Target, a DUF7660 domain-containing protein from Bacteria: MDLNDTGAVKNREDLAAYVRALAEESATPPDYWENVDLPRYLEAMSSWIGSMDGWARNQGRELPEQPTWSLVADILRAACVYE
Starting design, a 92-residue minibinder: HLLNVPKKELMKFWKDILEEMEKDGVPVEHEGAKGLIKALQRYLKKARKKGNEKKASRLEDLILVLRLVEKKFPESGGHVSIEQMEEVIDEQ

Computed backbone of the complex, before any changes:
Amino acid sequence: MDLNDTGAVKNREDLAAYVRALAEESATPPDYWENVDLPRYLEAMSSWIGSMDGWARNQGRELPEQPTWSLVADILRAACVYE
Amino acid sequence: HLLNVPKKELMKFWKDILEEMEKDGVPVEHEGAKGLIKALQRYLKKARKKGNEKKASRLEDLILVLRLVEKKFPESGGHVSIEQMEEVIDEQ
């Protein structure tokens, strides 16, 4: 599974598989993972969620009022690397 | 702050290095300036080890530009735009 292709996450089943793949990657995290323990991962997630309007704007996107399945995958992926 | 290479050359290199990082699996689309700097620093180390002085010089310029973007444009949740890069370069 391509963990960078969060746009391919279209439904609940896709998101469950995406999270399983993240869990597997986290056991031997590649060098670009910054947040390799649970407290750091959750802190990064919180911070990224708080500023994701800037991320969306820089991509020419509007954030939906309700998160899509792919947006949840975006949050989960960003928390791996965001400082 | 002096850049080693002209703006047009640096922006072309930026496009090329982003493509290289994507092929390597680096999640560039979810990175802000800090994360991109760390990724580029790893590429700079590799370029220096291989003796690729031209690539190293371009990587040094990109890292400087991203540090200036970080200063001027407070954290925006994981994306550096071409417009931000160009604005900072134009100020040099």

Every structure and every verdict on binding below was computed: the verdicts rest on how the interfaces of predicted complexes scored, and nothing was measured.

## Candidate 1: glutamine in place of His79

The first change to the template, here the starting design, put glutamine in place of His79, and predicted binding was much weaker. His79 sits in the loop before the binder's last helix. In the template its side chain lay against Trp55 and Asn58 of the target, and its backbone hydrogen-bonded to Asn58. With glutamine the model settled on no reliable placement, so there were no new contacts to compare. Glutamine is polar but lacks the aromatic ring of histidine; the contacts alone do not explain so large a loss. The template was kept.

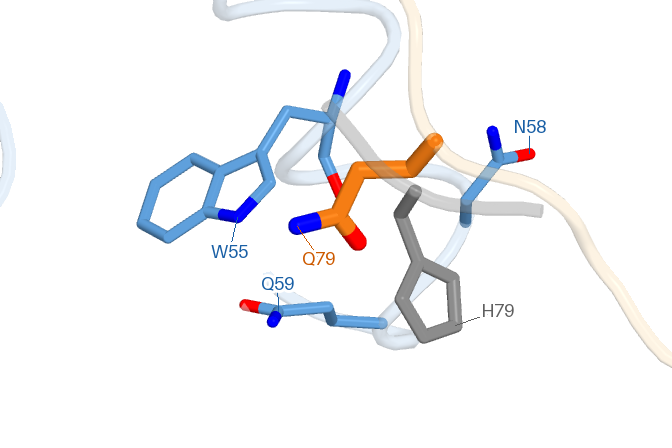
Glutamine in place of His79, laid onto the earlier design's pose, near Trp55, Asn58 and Gln59 of the target; the old side chain is gray, the new one orange and the target's residues blue. Here and below, any dashes link polar atoms that lie close in one sampled model; only those that persist from model to model count as bonds in the text.

## Candidate 2: aspartate in place of Gln84

Aspartate in place of Gln84 made predicted affinity much lower, and the template did not change. Gln84 lies on the binder's last helix, where it made only slight contact with the target's Asn58. The change swapped a neutral side chain for a shorter, negatively charged one, and the predicted complex lost its dependable arrangement. So light a contact does not account for a drop of this size, and the cause stayed open.

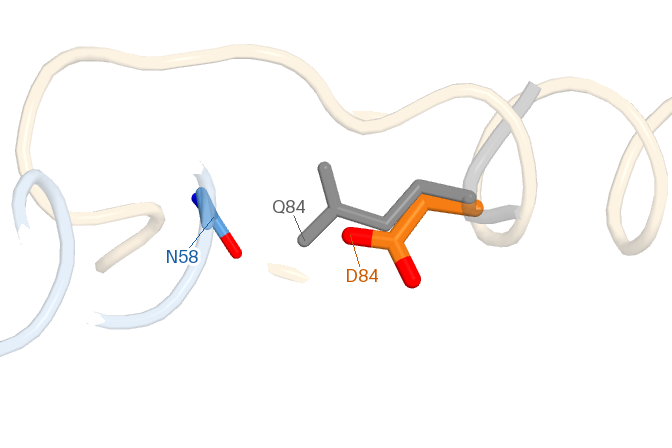
Aspartate in place of Gln84, laid onto the earlier design's pose, with Asn58 of the target.

## Candidate 3: valine in place of Gly25

With valine in place of Gly25, predicted binding was much weaker, and the template was retained. Gly25 belongs to the loop ahead of the binder's second helix. It has no side chain, and its backbone hydrogen-bonded to Asn4 and Tyr32 in loops of the target. The valine variant could not be docked with any certainty. A likely reason is size: a branched side chain may not fit where the bare backbone had met the target.

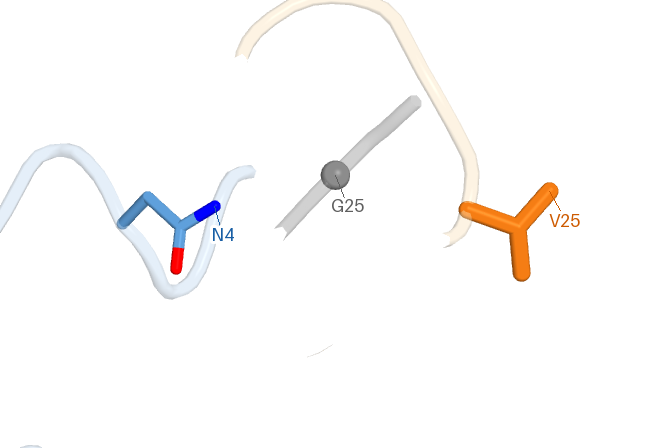
Valine in place of Gly25, laid onto the earlier design's pose, with Asn4 of the target.

## Candidate 4: asparagine in place of Arg42

Predicted affinity was much lower with asparagine in place of Arg42, so the template stood. Arg42 is on the binder's second helix, and in the template it only grazed Asp31, Tyr32 and Glu34 of the target. Two of those three residues are acidic. Asparagine is shorter and uncharged, and the model no longer found a convincing pose. The loss of positive charge beside acidic residues may have mattered, although the template's contact here was slight.

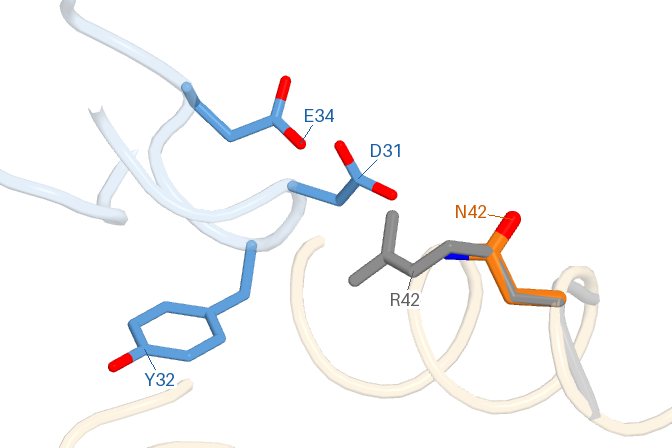
Asparagine in place of Arg42, laid onto the earlier design's pose, near Asp31, Tyr32 and Glu34 of the target.

## Candidate 5: leucine in place of Lys38

Leucine in place of Lys38 left predicted binding much weaker, and the change was not carried forward. Lys38 sits one helical turn before Arg42. In the template it formed salt bridges with Glu34 and Glu83 of the target and lay against Glu83. Leucine is greasy and uncharged, so it cannot form a salt bridge with either glutamate. That probably contributed to the result, in which the binder had no well-defined position on the target.

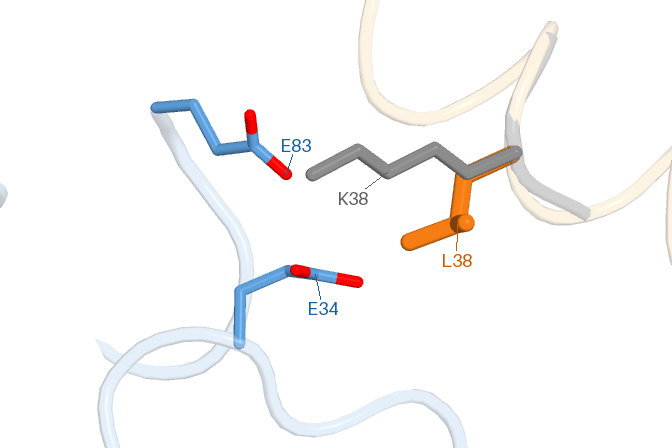
Leucine in place of Lys38, laid onto the earlier design's pose, with Glu34 and Glu83 of the target.

## Candidate 6: tyrosine in place of Arg42

This change returned to the second helix, with tyrosine in place of Arg42, and predicted binding was again much weaker than the template's. The arginine had touched Asp31, Tyr32 and Glu34 only lightly. Tyrosine offers a large aromatic ring but no positive charge for the two acidic residues, which may be why it did not serve as a substitute. The modelled complex was too uncertain to show where the ring would go, and the template remained in place.

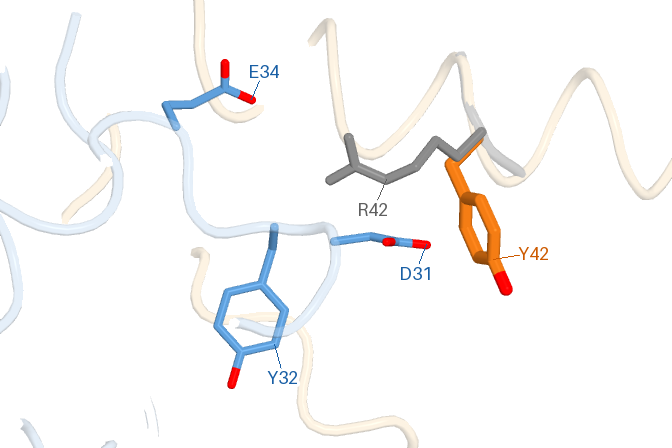
Tyrosine in place of Arg42, laid onto the earlier design's pose, near Asp31, Tyr32 and Glu34 of the target.

## Candidate 7: threonine in place of Arg42

Threonine in place of Arg42 also gave much lower predicted affinity, and the template was unchanged. Threonine is small, polar and neutral, so it neither reaches as far as arginine nor carries its charge. Once more no placement could be trusted. Asparagine, tyrosine and threonine differ in size and character but all lack a positive charge, which fits the inference that charge is what this position needs near Asp31 and Glu34.

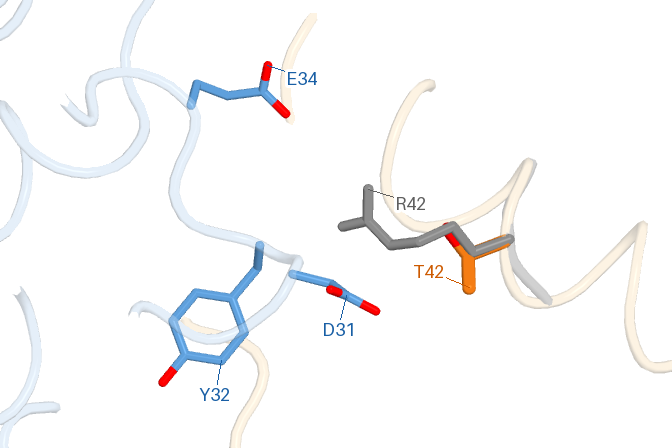
Threonine in place of Arg42, laid onto the earlier design's pose, near Asp31, Tyr32 and Glu34 of the target.

## Candidate 8: lysine in place of His79

Lysine in place of His79 left predicted binding about level with the template, which was therefore kept. The backbone at position 79 still hydrogen-bonded to the target's Asn58, but the side chain no longer lay against Trp55 and Asn58. Losing that side-chain contact was thus not costly in itself. Glutamine at the same position had done far worse, and the contacts do not show why the two differed.

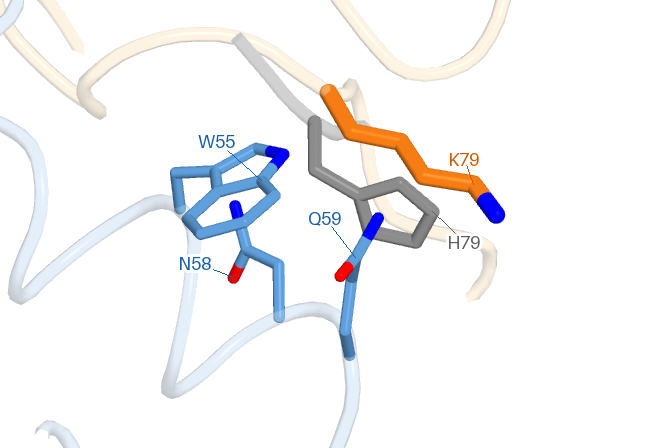
Lysine in place of His79, near Trp55, Asn58 and Gln59 of the target.

## Candidate 9: alanine in place of Gly25

Predicted binding was much weaker with alanine in place of Gly25, and the template carried on. Alanine adds only a methyl group to the loop whose backbone had hydrogen-bonded to Asn4 and Tyr32 of the target. Even so, the model could not seat the binder with assurance. Since valine had met the same fate, it seems that this spot has little room for any side chain.

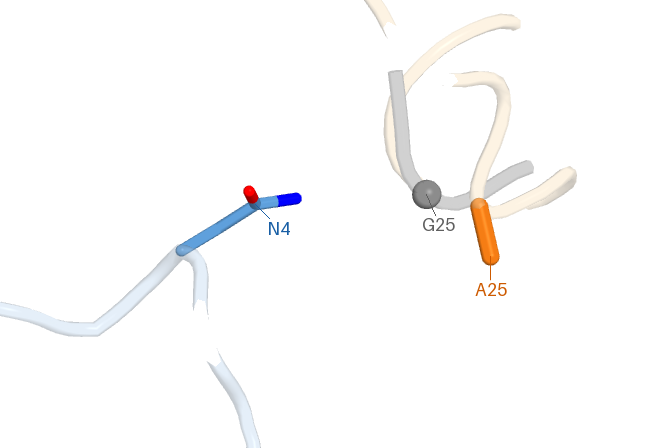
Alanine in place of Gly25, laid onto the earlier design's pose, with Asn4 of the target.

## Candidate 10: isoleucine in place of Lys38

Isoleucine in place of Lys38 brought much lower predicted affinity, and the template was not replaced. The lysine's salt bridges with Glu34 and Glu83 of the target were again at stake. Isoleucine, like leucine, is hydrophobic and has no charge to offer two glutamates, which is the probable weakness of both. No firm pose emerged from which to read new contacts.

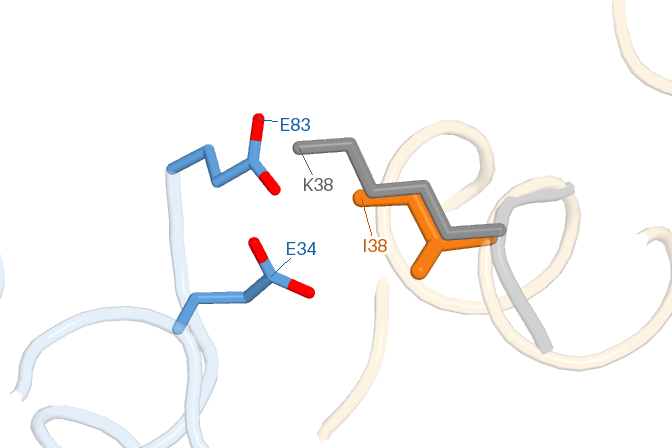
Isoleucine in place of Lys38, laid onto the earlier design's pose, with Glu34 and Glu83 of the target.

## Candidate 11: tyrosine in place of Lys38

With tyrosine in place of Lys38, predicted binding was much weaker, and the template held its place. Tyrosine is larger than the two aliphatic residues tried here and has a polar hydroxyl group, yet it is normally neutral and cannot replace the lysine's salt bridges with Glu34 and Glu83. The absence of positive charge is the plainest feature shared by all three variants. Here too the position of the binder was left unresolved.

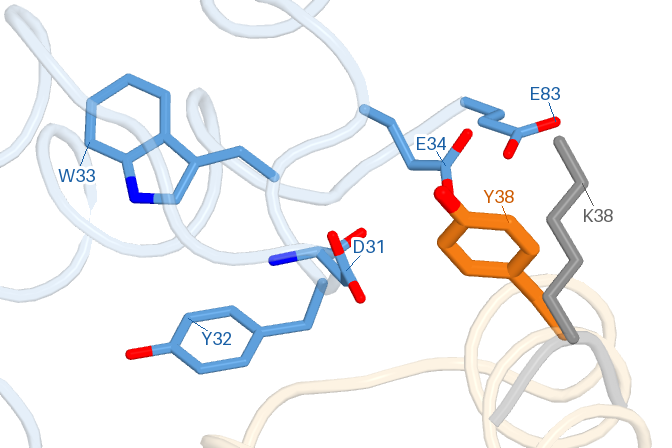
Tyrosine in place of Lys38, laid onto the earlier design's pose, near Asp31, Tyr32, Trp33, Glu34 and Glu83 of the target.

## Candidate 12: aspartate in place of Gly77

Aspartate in place of Gly77 lowered predicted affinity by a large margin, and the template was kept. Gly77 is in the loop before the last helix, and its backbone hydrogen-bonded to Trp48 and Ser51 on a helix of the target. Aspartate introduces both a side chain and a negative charge at this point of close approach. Either could have upset the fit, and without a credible pose the two effects cannot be separated.

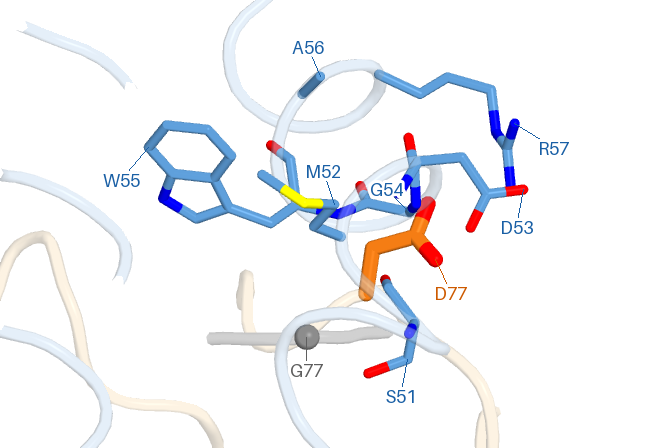
Aspartate in place of Gly77, laid onto the earlier design's pose, near target residues Ser51 to Arg57.

## Candidate 13: glutamine in place of His1

Glutamine in place of His1 made predicted binding much stronger, and this candidate became the new template. Residue 1 is at the binder's flexible start and made no lasting contact with the target before or after. The differences appeared elsewhere: Lys34 now lay against Glu83 of the target, and Arg42 formed a salt bridge with Asp31, while the backbone bond from His79 to Asn58 was lost. The new charge pairings agree with the gain, but nothing in the contacts shows how residue 1 would bring them about.

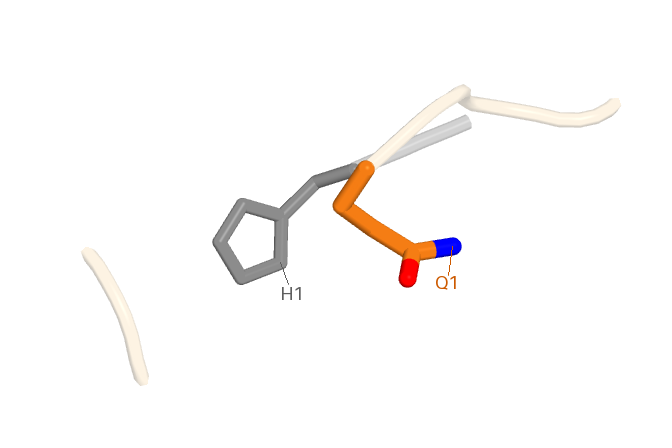
Glutamine in place of His1, with no target residue close enough to be drawn.

## Candidate 14: lysine in place of Gly78

Measured against the new template, lysine in place of Gly78 gave much weaker predicted binding and was dropped. Gly78 sits in the loop before the last helix and made only marginal contact with Tyr82 of the target; the lysine did no more. Next to it, however, the backbone hydrogen bond from Gly77 to Tyr82 disappeared. The added side chain may have disturbed its neighbour, though one lost bond seems a modest cause for so large a fall.

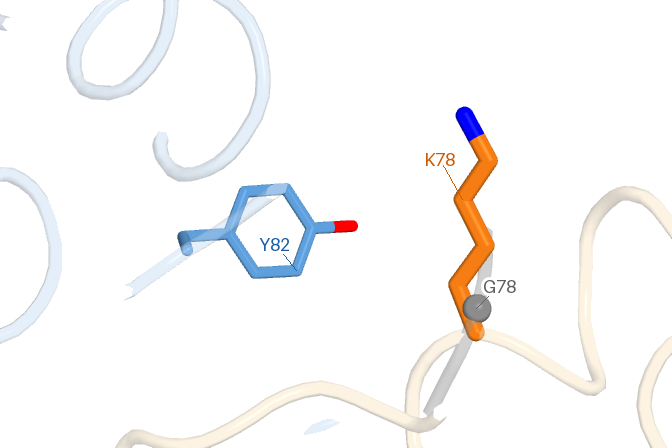
Lysine in place of Gly78, with Tyr82 of the target.

## Candidate 15: isoleucine in place of His30

Isoleucine in place of His30 resulted in much lower predicted affinity, and the template, still carrying Gln1, was retained. His30 lies in the loop before the second helix. It had hydrogen-bonded to Asp74 of the target, made a backbone bond to Trp48, and rested against Asp74, Arg77 and Ala78. Isoleucine kept only the contacts with Arg77 and Ala78. Its side chain cannot hydrogen-bond, which probably explains part of the loss beside an acidic residue.

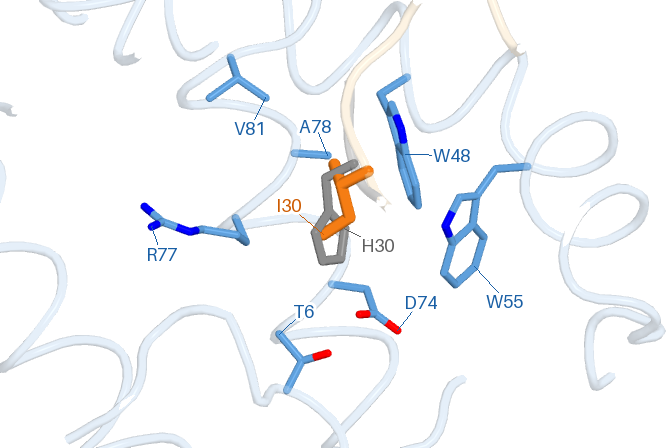
Isoleucine in place of His30, near Thr6, Trp48, Trp55, Asp74, Arg77, Ala78 and Val81 of the target.

## Candidate 16: methionine in place of Glu31

Methionine in place of Glu31 made predicted binding stronger, and the change was carried forward beside Gln1. Glu31, in the same loop, had rested against Val81 of the target. Methionine kept that contact and added one with Tyr32. An uncharged, hydrophobic side chain plausibly suits these two neighbours better than a charged one. Nearby, Glu29 exchanged its backbone bond to Trp55 for one made by its side chain, and came close to Asp74, which has the same negative charge.

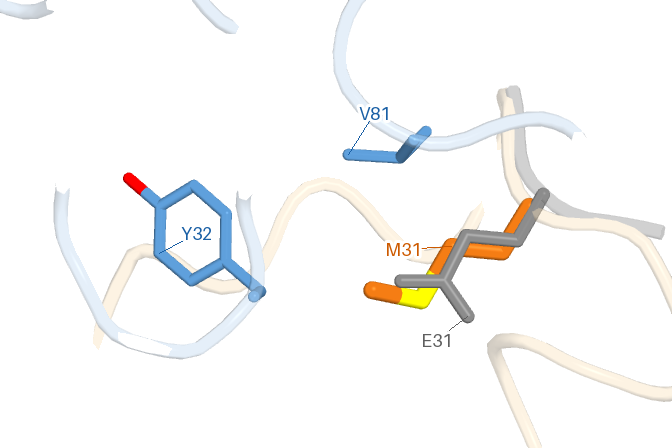
Methionine in place of Glu31, with Tyr32 and Val81 of the target.

## Candidate 17: alanine in place of Glu29

Alanine in place of Glu29 left predicted affinity essentially unchanged, and the template stayed as it was. In the template, the glutamate's side chain hydrogen-bonded to Trp55 and lay against Gln59 of the target, but it also sat near Asp74. Alanine gave up the side-chain contacts and the like-charge proximity together, and its backbone bonded to Trp55 instead. These losses and gains may roughly have cancelled, even though contact between Val26 and Tyr32 was also lost.

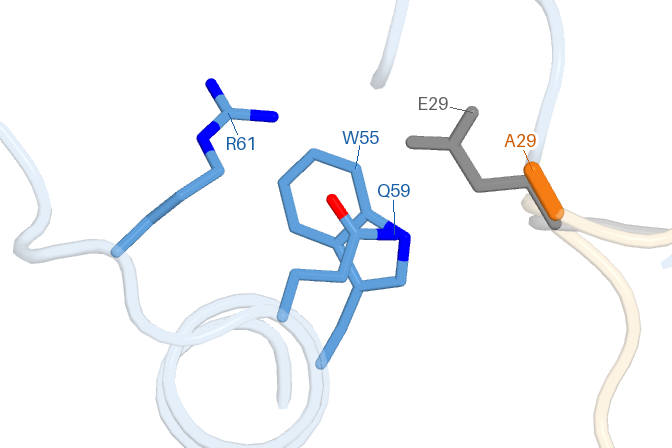
Alanine in place of Glu29, near Trp55, Gln59 and Arg61 of the target.

## What this target wants from a binder

The best design overall was the template left standing after the last candidate, with Gln1 and Met31. Its predicted binding was much stronger than that of the starting design, and its modelled interface was confident.

Final design: QLLNVPKKELMKFWKDILEEMEKDGVPVEHMGAKGLIKALQRYLKKARKKGNEKKASRLEDLILVLRLVEKKFPESGGHVSIEQMEEVIDEQ

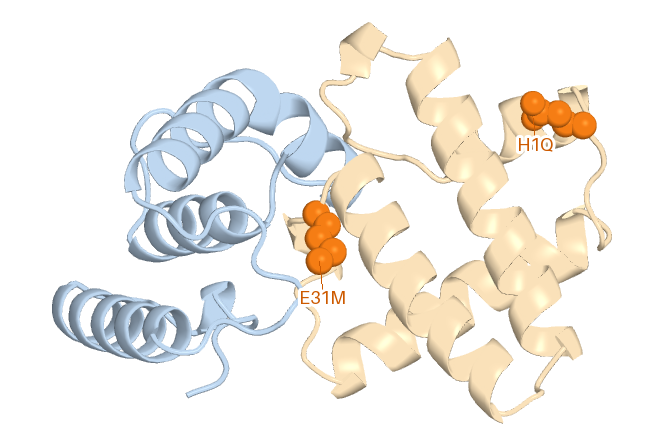
The whole final complex, with the target pale blue, the binder pale orange and the side chains that differ from the start shown as orange spheres.

The predictions favor positive charge on the binder's second helix, facing the target's acidic residues. Lys38 pairs with Glu34 and Glu83, and Arg42 with Asp31; every neutral replacement tried at either position was predicted to bind much more weakly.

In the loop before that helix, they favor glycine at position 25, where even a methyl group was too much. They also favor histidine over isoleucine at position 30, beside Asp74, and a hydrophobic side chain such as methionine at position 31, against Tyr32 and Val81. Position 29 appears tolerant, since glutamate and alanine did equally well.

In the loop before the last helix, the glycines at 77 and 78 are best left alone, as the one side chain tried at each was costly. Position 79 is less clear: lysine matched histidine in the starting design and glutamine did not. In the final design, His79 lies against Trp48 and Trp55 and hydrogen-bonds to Ser51, which is a reason to keep it.

Two results should be used with caution. Aspartate at position 84 was predicted to be harmful and glutamine at position 1 helpful, but the contacts explain neither.